# Recognition of a Pyrobaculum exosome protein by a nanobody

This site on an exosome protein from Pyrobaculum poses a problem of mixed chemistry. An acidic loop runs into a short helix, beside strands that expose hydrophobic side chains among polar and basic ones. A binder must cover the nonpolar surface while compensating the polar groups it strips of water.

The target sequence is: MSCPVSLLYARAYIHATEDPDRVIRALKNIVTSRFTVRSARGHYGNLINIIEAKLEDCEALEALKSILARLDDVEFLLMVSGVEGSRLYAKFDKQQAYRGILKISHGDDVIYLEVRMRSLVVKDARNFLSTLREALKR

The starting nanobody is: QLQLVESGGGLVQAGGSMRLSCAASGTFDDPIFGWHRQAPGKQRELVAKILNETSFYDDSVKGRFTISRDNTKNTVYLQMNSLKVEDTAVYYCAARDISEPPQYYWGQGTQVTVSS

Modelled complex:
Amino acid sequence: MSCPVSLLYARAYIHATEDPDRVIRALKNIVTSRFTVRSARGHYGNLINIIEAKLEDCEALEALKSILARLDDVEFLLMVSGVEGSRLYAKFDKQQAYRGILKISHGDDVIYLEVRMRSLVVKDARNFLSTLREALKR
Amino acid sequence: QLQLVESGGGLVQAGGSMRLSCAASGTFDDPIFGWHRQAPGKQRELVAKILNETSFYDDSVKGRFTISRDNTKNTVYLQMNSLKVEDTAVYYCAARDISEPPQYYWGQGTQVTVSS
Repeated sequence: MSCPVSLLYARAYIHATEDPDRVIRALKNIVTSRFTVRSARGHYGNLINIIEAKLEDCEALEALKSILARLDDVEFLLMVSGVEGSRLYAKFDKQQAYRGILKISHGDDVIYLEVRMRSLVVKDARNFLSTLREALKR
Repeated sequence: QLQLVESGGGLVQAGGSMRLSCAASGTFDDPIFGWHRQAPGKQRELVAKILNETSFYDDSVKGRFTISRDNTKNTVYLQMNSLKVEDTAVYYCAARDISEPPQYYWGQGTQVTVSS
């Protein structure tokens, strides 16, 4: 039986002036995973690193549960506002993540999260996330 | 097993230049390499880090030191220019994989002495 979540993807940018260890720590505070890194050019031609995590199926579900368990009601409502169909898009403040605090942000200095749910199994993504989070509170 | 071996240290006159090398044996998927230094009676301090093509420097060496990596070899370099007496220290190569626990592997160190 496949898990109701197919993918969890997280990424952070490491800008040329940033200490890479701080950004890596911030990302590791959101998701436990193997990471990969790739280089890219930003809008101004400057080199950046992009550190990424990809988790599939039940590992993705467990990572999602860990995130949901750490959100208060306000942050949870902010996160689920990023649901589009069977996908969840969220951004966490990178500085707060370094401190181990999950805070939803609409700014530029963020850790990006994307969660893909299986539309055949998950008919109402917001309800699924709410039900899943309530189950973790018990 | 990862091993890091530094070379290139020695005696140099103030204002001079020196290049340190660090040969890494073993494999990393996505390494951060770095150079740290420890002067007598002081704590070990960061000099520079490199991840892929992007480098990060301590303010005390910015503009004077350059960290680089040979993509075809497991070798990391520290080019030190405009050396000052204050740069006298044992220089250590450091490495970690980004996916492993946040703990660096260290080389044995190489002495750099800058004379006035």

All structures here are computed, and the effect of each substitution is inferred from a model's assessment of the predicted interface, not from measurement. Residues are numbered sequentially along each chain, without an antibody scheme. Each mutant is made from, and compared with, the parent, meaning the best nanobody so far.

## The edge of the target's sheet and the periphery

The first mutant combines D30N in CDR1 with P101Q in CDR3 and is predicted to stabilize the complex. N30 lies against target V37, as the aspartate does, and adds a hydrogen bond to the backbone of target F35, plausibly because an amide can donate where a carboxylate cannot. Position 101 has no stable contact in either form, but removing a proline could alter the loop, so the credit cannot be assigned. Both substitutions are carried forward.

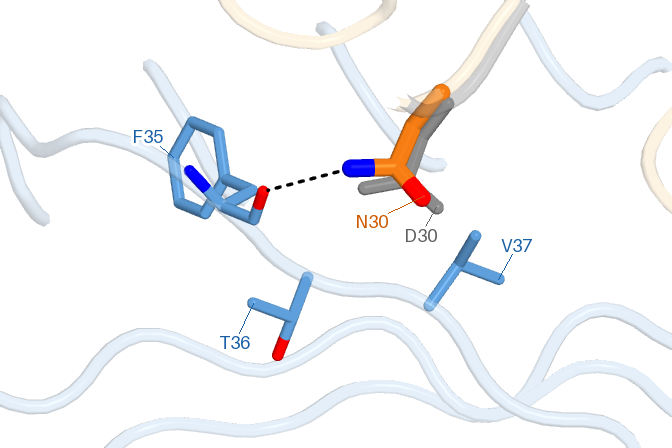
D30N beside target F35, T36 and V37, with the old side chain gray, the new one orange and target residues blue. These views use one predicted model apiece and draw its polar contacts as dashes; some don't hold up in repeat predictions, and the text doesn't count them.

S55P, in CDR2, is predicted to be neutral. Serine and proline alike only graze target A16, so there seems little to gain or lose. The parent keeps S55.

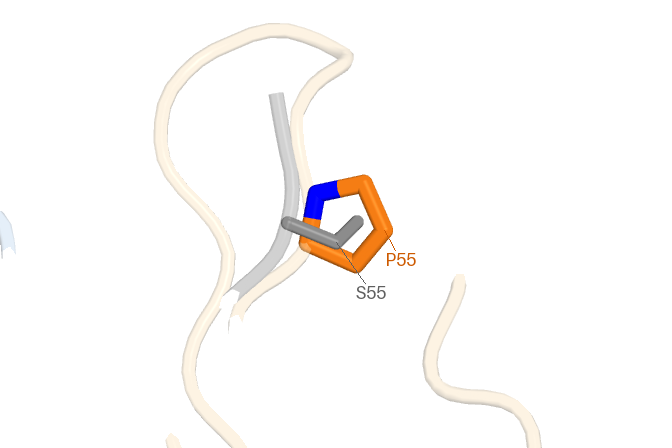
S55P, with no target residue near enough to be drawn.

With S99N in CDR3, the modelled interaction gets stronger. Asparagine preserves the serine's contact with target R34 and its hydrogen bond to the backbone of target F35, and now also rests against F35. This broader contact apparently outweighs losses elsewhere: the hydrogen bonds from binder N30 and N52 to target F35 and S39, respectively, and the salt bridge from binder D97 to target R34. N99 joins the parent.

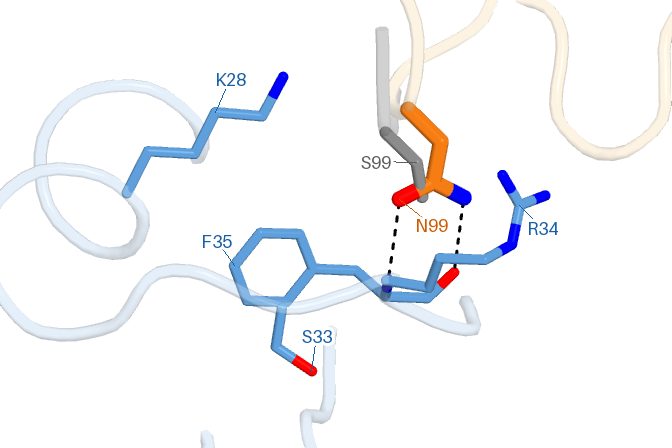
S99N near target K28, S33, R34 and F35.

## CDR3 between helix and sheet

The pair E100Q and Y104R is predicted to destabilize the complex and is set aside. Binder Y104 lies against target D21 and hydrogen-bonds to it, whereas arginine, despite its complementary charge, finds no lasting partner. Q100 also gives up the glutamate's marginal contact with target K28.

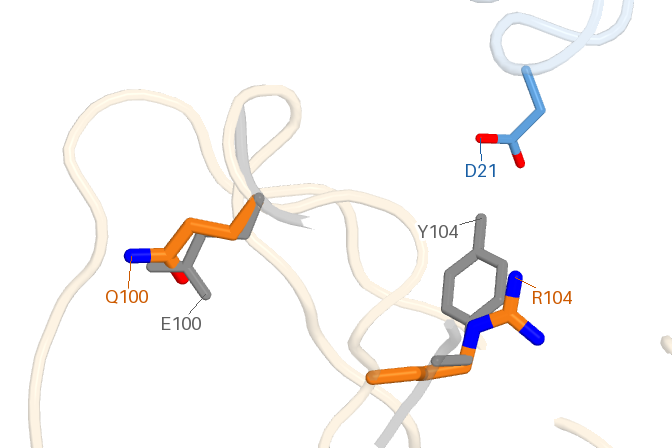
Y104R and E100Q, shown with target D21.

N99S with Y104L is predicted to be strongly deleterious, and the parent stands. The return to serine undoes a favorable change and loses the packing against target F35, though the backbone hydrogen bond survives. Leucine, shorter than tyrosine and lacking a hydroxyl, no longer engages target D21. Both losses probably contribute.

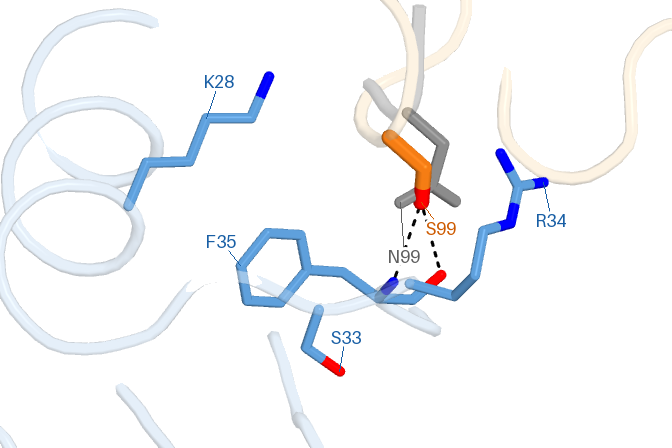
N99S near target K28, S33, R34 and F35.

## The acidic loop and the adjoining helix

When CDR2 takes S55W and F56N, the modelled interaction gets weaker, and neither is kept. W55, for all its bulk, still only brushes target A16. The parent's F56 ring spreads across target T17, E18, D19 and P20, while asparagine offers just a hydrogen bond to the T17 backbone. That bond seems a poor exchange for a broad covered surface.

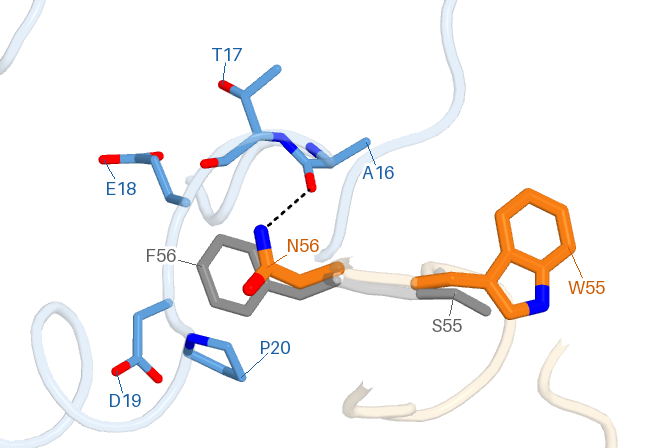
F56N and S55W along target residues A16 to P20.

I32N, in CDR1, is predicted to be very harmful. Isoleucine sits against the nonpolar ring of target P20, and asparagine trades this for a hydrogen bond to target D21. The binder's L51 packing and N52 hydrogen bond at target N49 also disappear. A bond to a carboxylate that water already solvates well probably cannot repay these losses, and I32 stays.

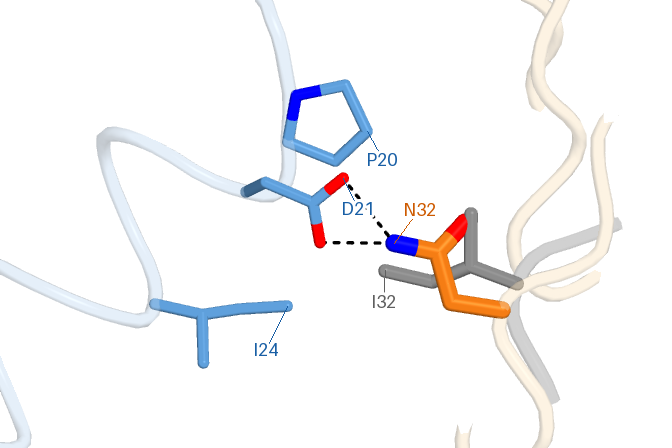
I32N beside target P20, D21 and I24.

The CDR3 mutant carrying I98V and E100W is predicted to be harmless. Valine loses the isoleucine's contact with target F35 but retains target I24 and V37 and the backbone hydrogen bond to target K28. W100 gains a backbone hydrogen bond to that same lysine. The effects may be small or may cancel, and the parent is unchanged.

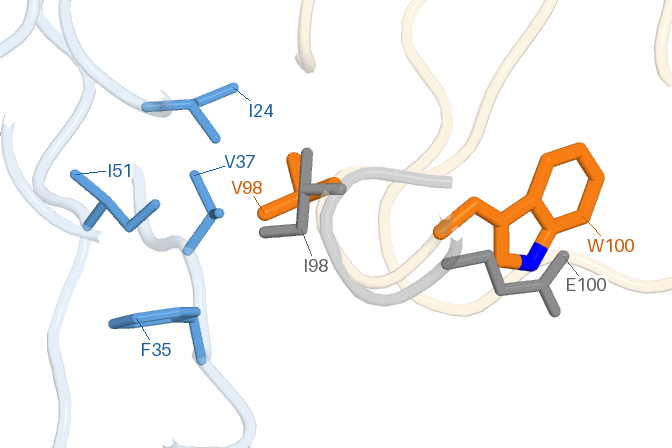
I98V and E100W, shown with target I24, F35, V37 and I51.

Together, F56I and Y104W are predicted to destabilize the complex greatly and are dropped. Isoleucine reaches target E18 and D19 but not T17 or P20, and tryptophan loses the tyrosine's hold on target D21. Binder I32 and K49 also cease to cover target P20. Hydrophobicity or aromaticity alone appears insufficient, although the two effects are not separated.

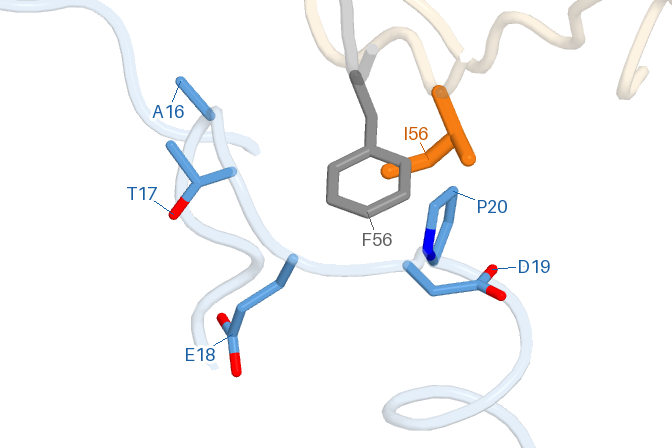
F56I along target residues A16 to P20.

With F56D and R96G, the modelled interaction gets much weaker, so the parent is retained. Of the ring's partners, D56 keeps only target E18, and it brings negative charge close to target D19. Glycine removes the salt bridge from binder R96 to target D21. Relieving the arginine's proximity to the like-charged target K28 evidently does not compensate, nor does a new hydrogen bond from binder Q101 to target D21.

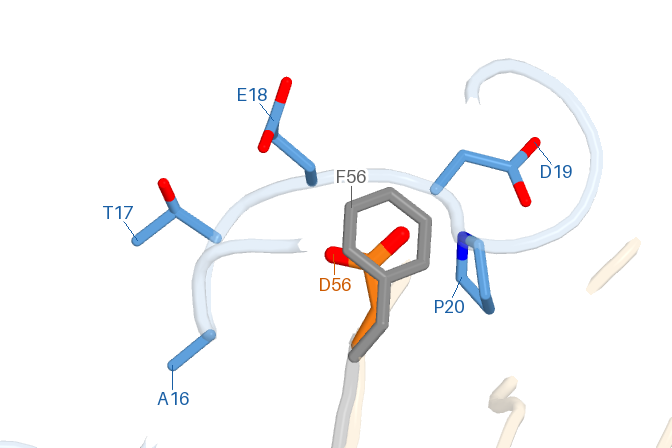
F56D facing target residues A16 to P20.

## CDR2 across the sheet and the neighboring loop

E53D is predicted to be neutral and is not adopted. Either acid merely skims target S39 and L47, which may be why shortening the side chain matters so little.

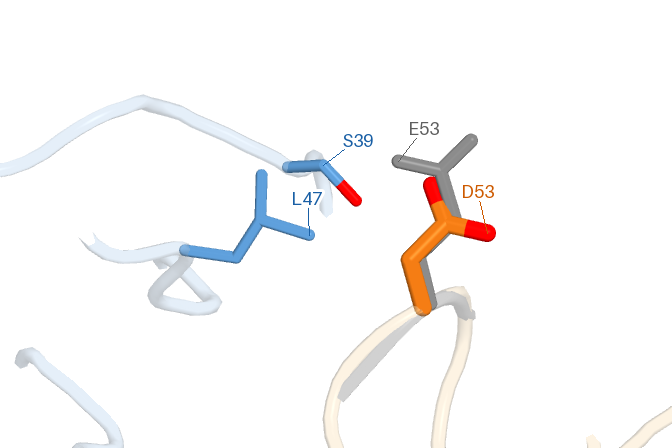
E53D near target S39 and L47.

The combination of L51Y and Y104F is predicted to be highly deleterious. Y51 keeps the leucine's contacts with target V37 and N49, including the backbone hydrogen bond, and extends to target I14 and P20. However, binder I32 loses target P20, and binder I98 loses target F35 and V37, suggesting that the ring crowds its neighbors. F104, lacking the hydroxyl, no longer holds target D21. Neither substitution is kept.

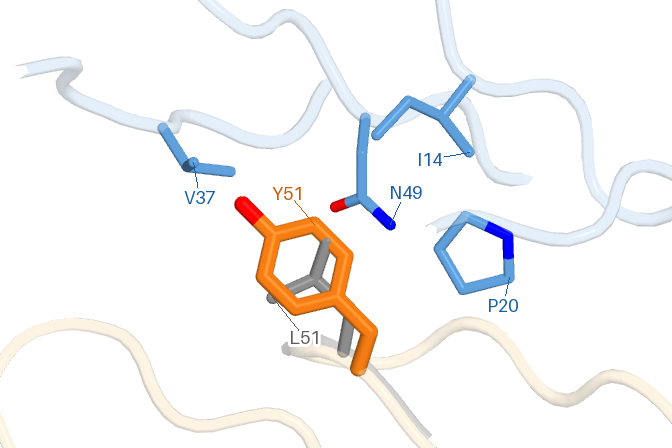
L51Y among target I14, P20, V37 and N49.

T54V is predicted to be beneficial. Threonine rests on target A16 alone, whereas valine also meets target L47, I48 and N49, and binder E53 gains a hydrogen bond to target S39. Swapping a hydroxyl for a methyl preserves the branched shape and probably lets it settle against this largely nonpolar patch at a lower cost in desolvation. This mutant becomes the parent.

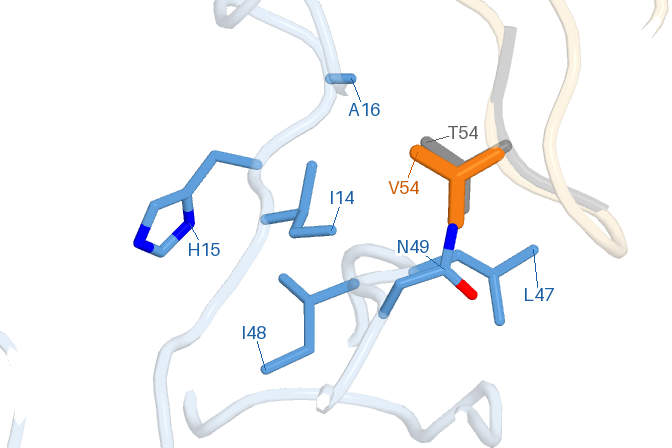
T54V beside target I14 to A16 and L47 to N49.

F56D on its own is predicted to destabilize the complex severely and is discarded. Aspartate touches only target A16, abandoning the whole stretch from T17 to P20. Lost packing and repulsion from the acidic loop are the likely causes, and this substitution could explain much of the earlier result with R96G.

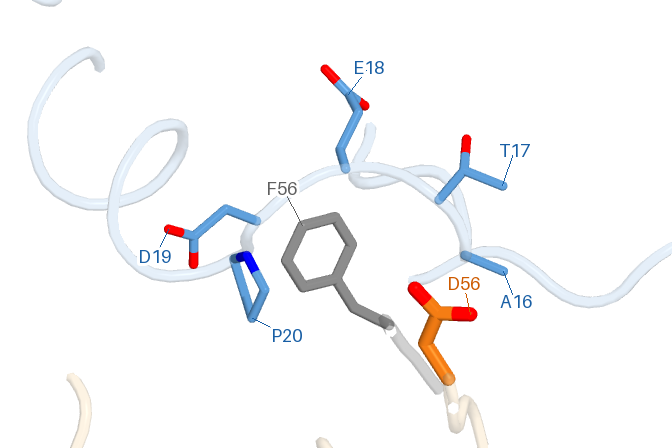
F56D, shown with target A16, T17, E18, D19 and P20.

Pairing L51F with V54P is predicted to be very harmful, and the parent again stands. Like tyrosine, F51 adds contacts with target I14 and P20 while binder I98 loses target V37. Proline withdraws from target L47, I48 and N49 and scarcely reaches A16. Crowding, lost packing and a constrained backbone could each contribute.

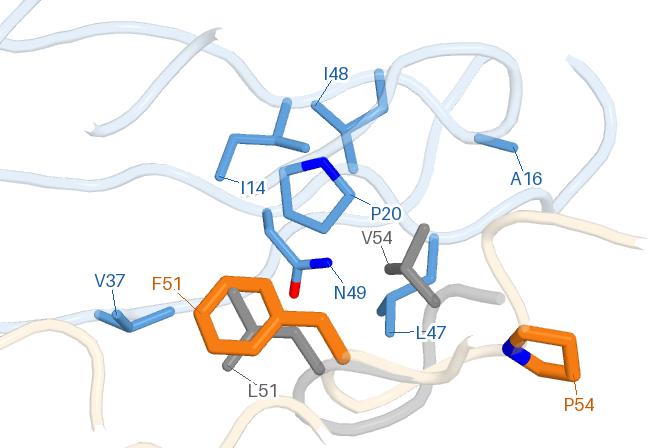
L51F and V54P among target I14, A16, P20, V37 and L47 to N49.

With F56W, the modelled interaction gets weaker. The larger indole contacts only target E18, apparently unable to lie along the loop as the phenyl ring does. F56 is retained.

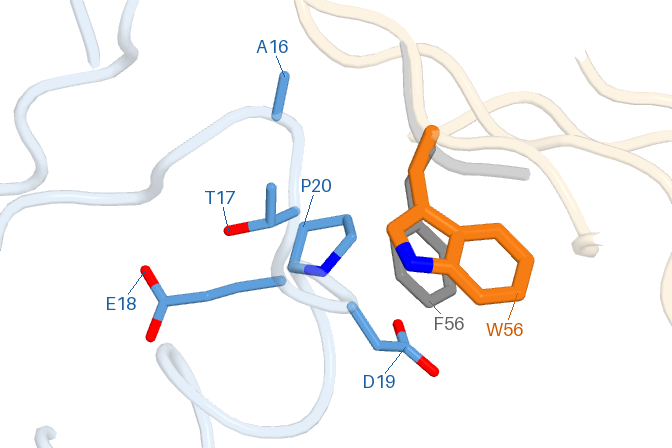
F56W along target residues A16 to P20.

## The whole interface

The best design carries D30N, T54V, S99N and P101Q. Its interface is confidently predicted, and its modelled interaction is much stronger than that of the starting nanobody.

Its sequence is: QLQLVESGGGLVQAGGSMRLSCAASGTFDNPIFGWHRQAPGKQRELVAKILNEVSFYDDSVKGRFTISRDNTKNTVYLQMNSLKVEDTAVYYCAARDINEQPQYYWGQGTQVTVSS

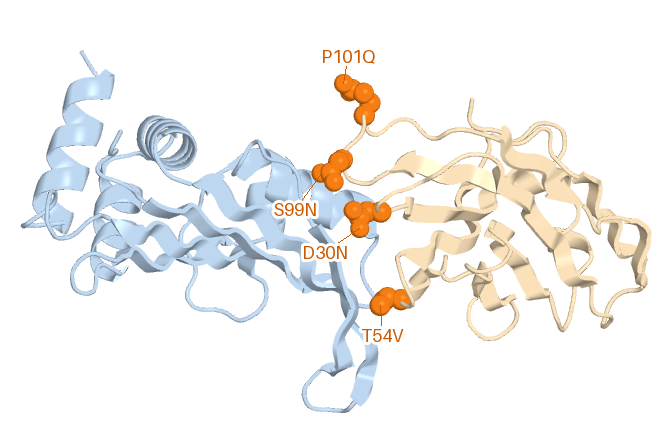
The final complex, with the target pale blue, the binder pale orange and side chains that differ from the start as orange spheres.

The predictions favor a binder with closely fitted nonpolar side chains: phenylalanine at 56 across the target's acidic loop, isoleucine at 32 against target P20, and valine at 54 between target A16 and the L47 to N49 strand. They also favor asparagine at 99, against target R34 and F35. Single substitutions support each of these choices.

Paired substitutions suggest, less firmly, aliphatic residues at 51 and 98 near target V37, an amide at 30, and tyrosine at 104 to hydrogen-bond with target D21. Binder K49 and R96 supply salt bridges to the target's aspartates, though neither is tested alone. Positions 53 and 55 tolerate aspartate and proline, respectively, without benefit.

The predictions disfavor an acid or a larger ring at 56, a polar amide at 32 and, probably, aromatic bulk at 51 or proline at 54. At this site, a new hydrogen bond is not expected to repay the loss of well-fitted nonpolar contact.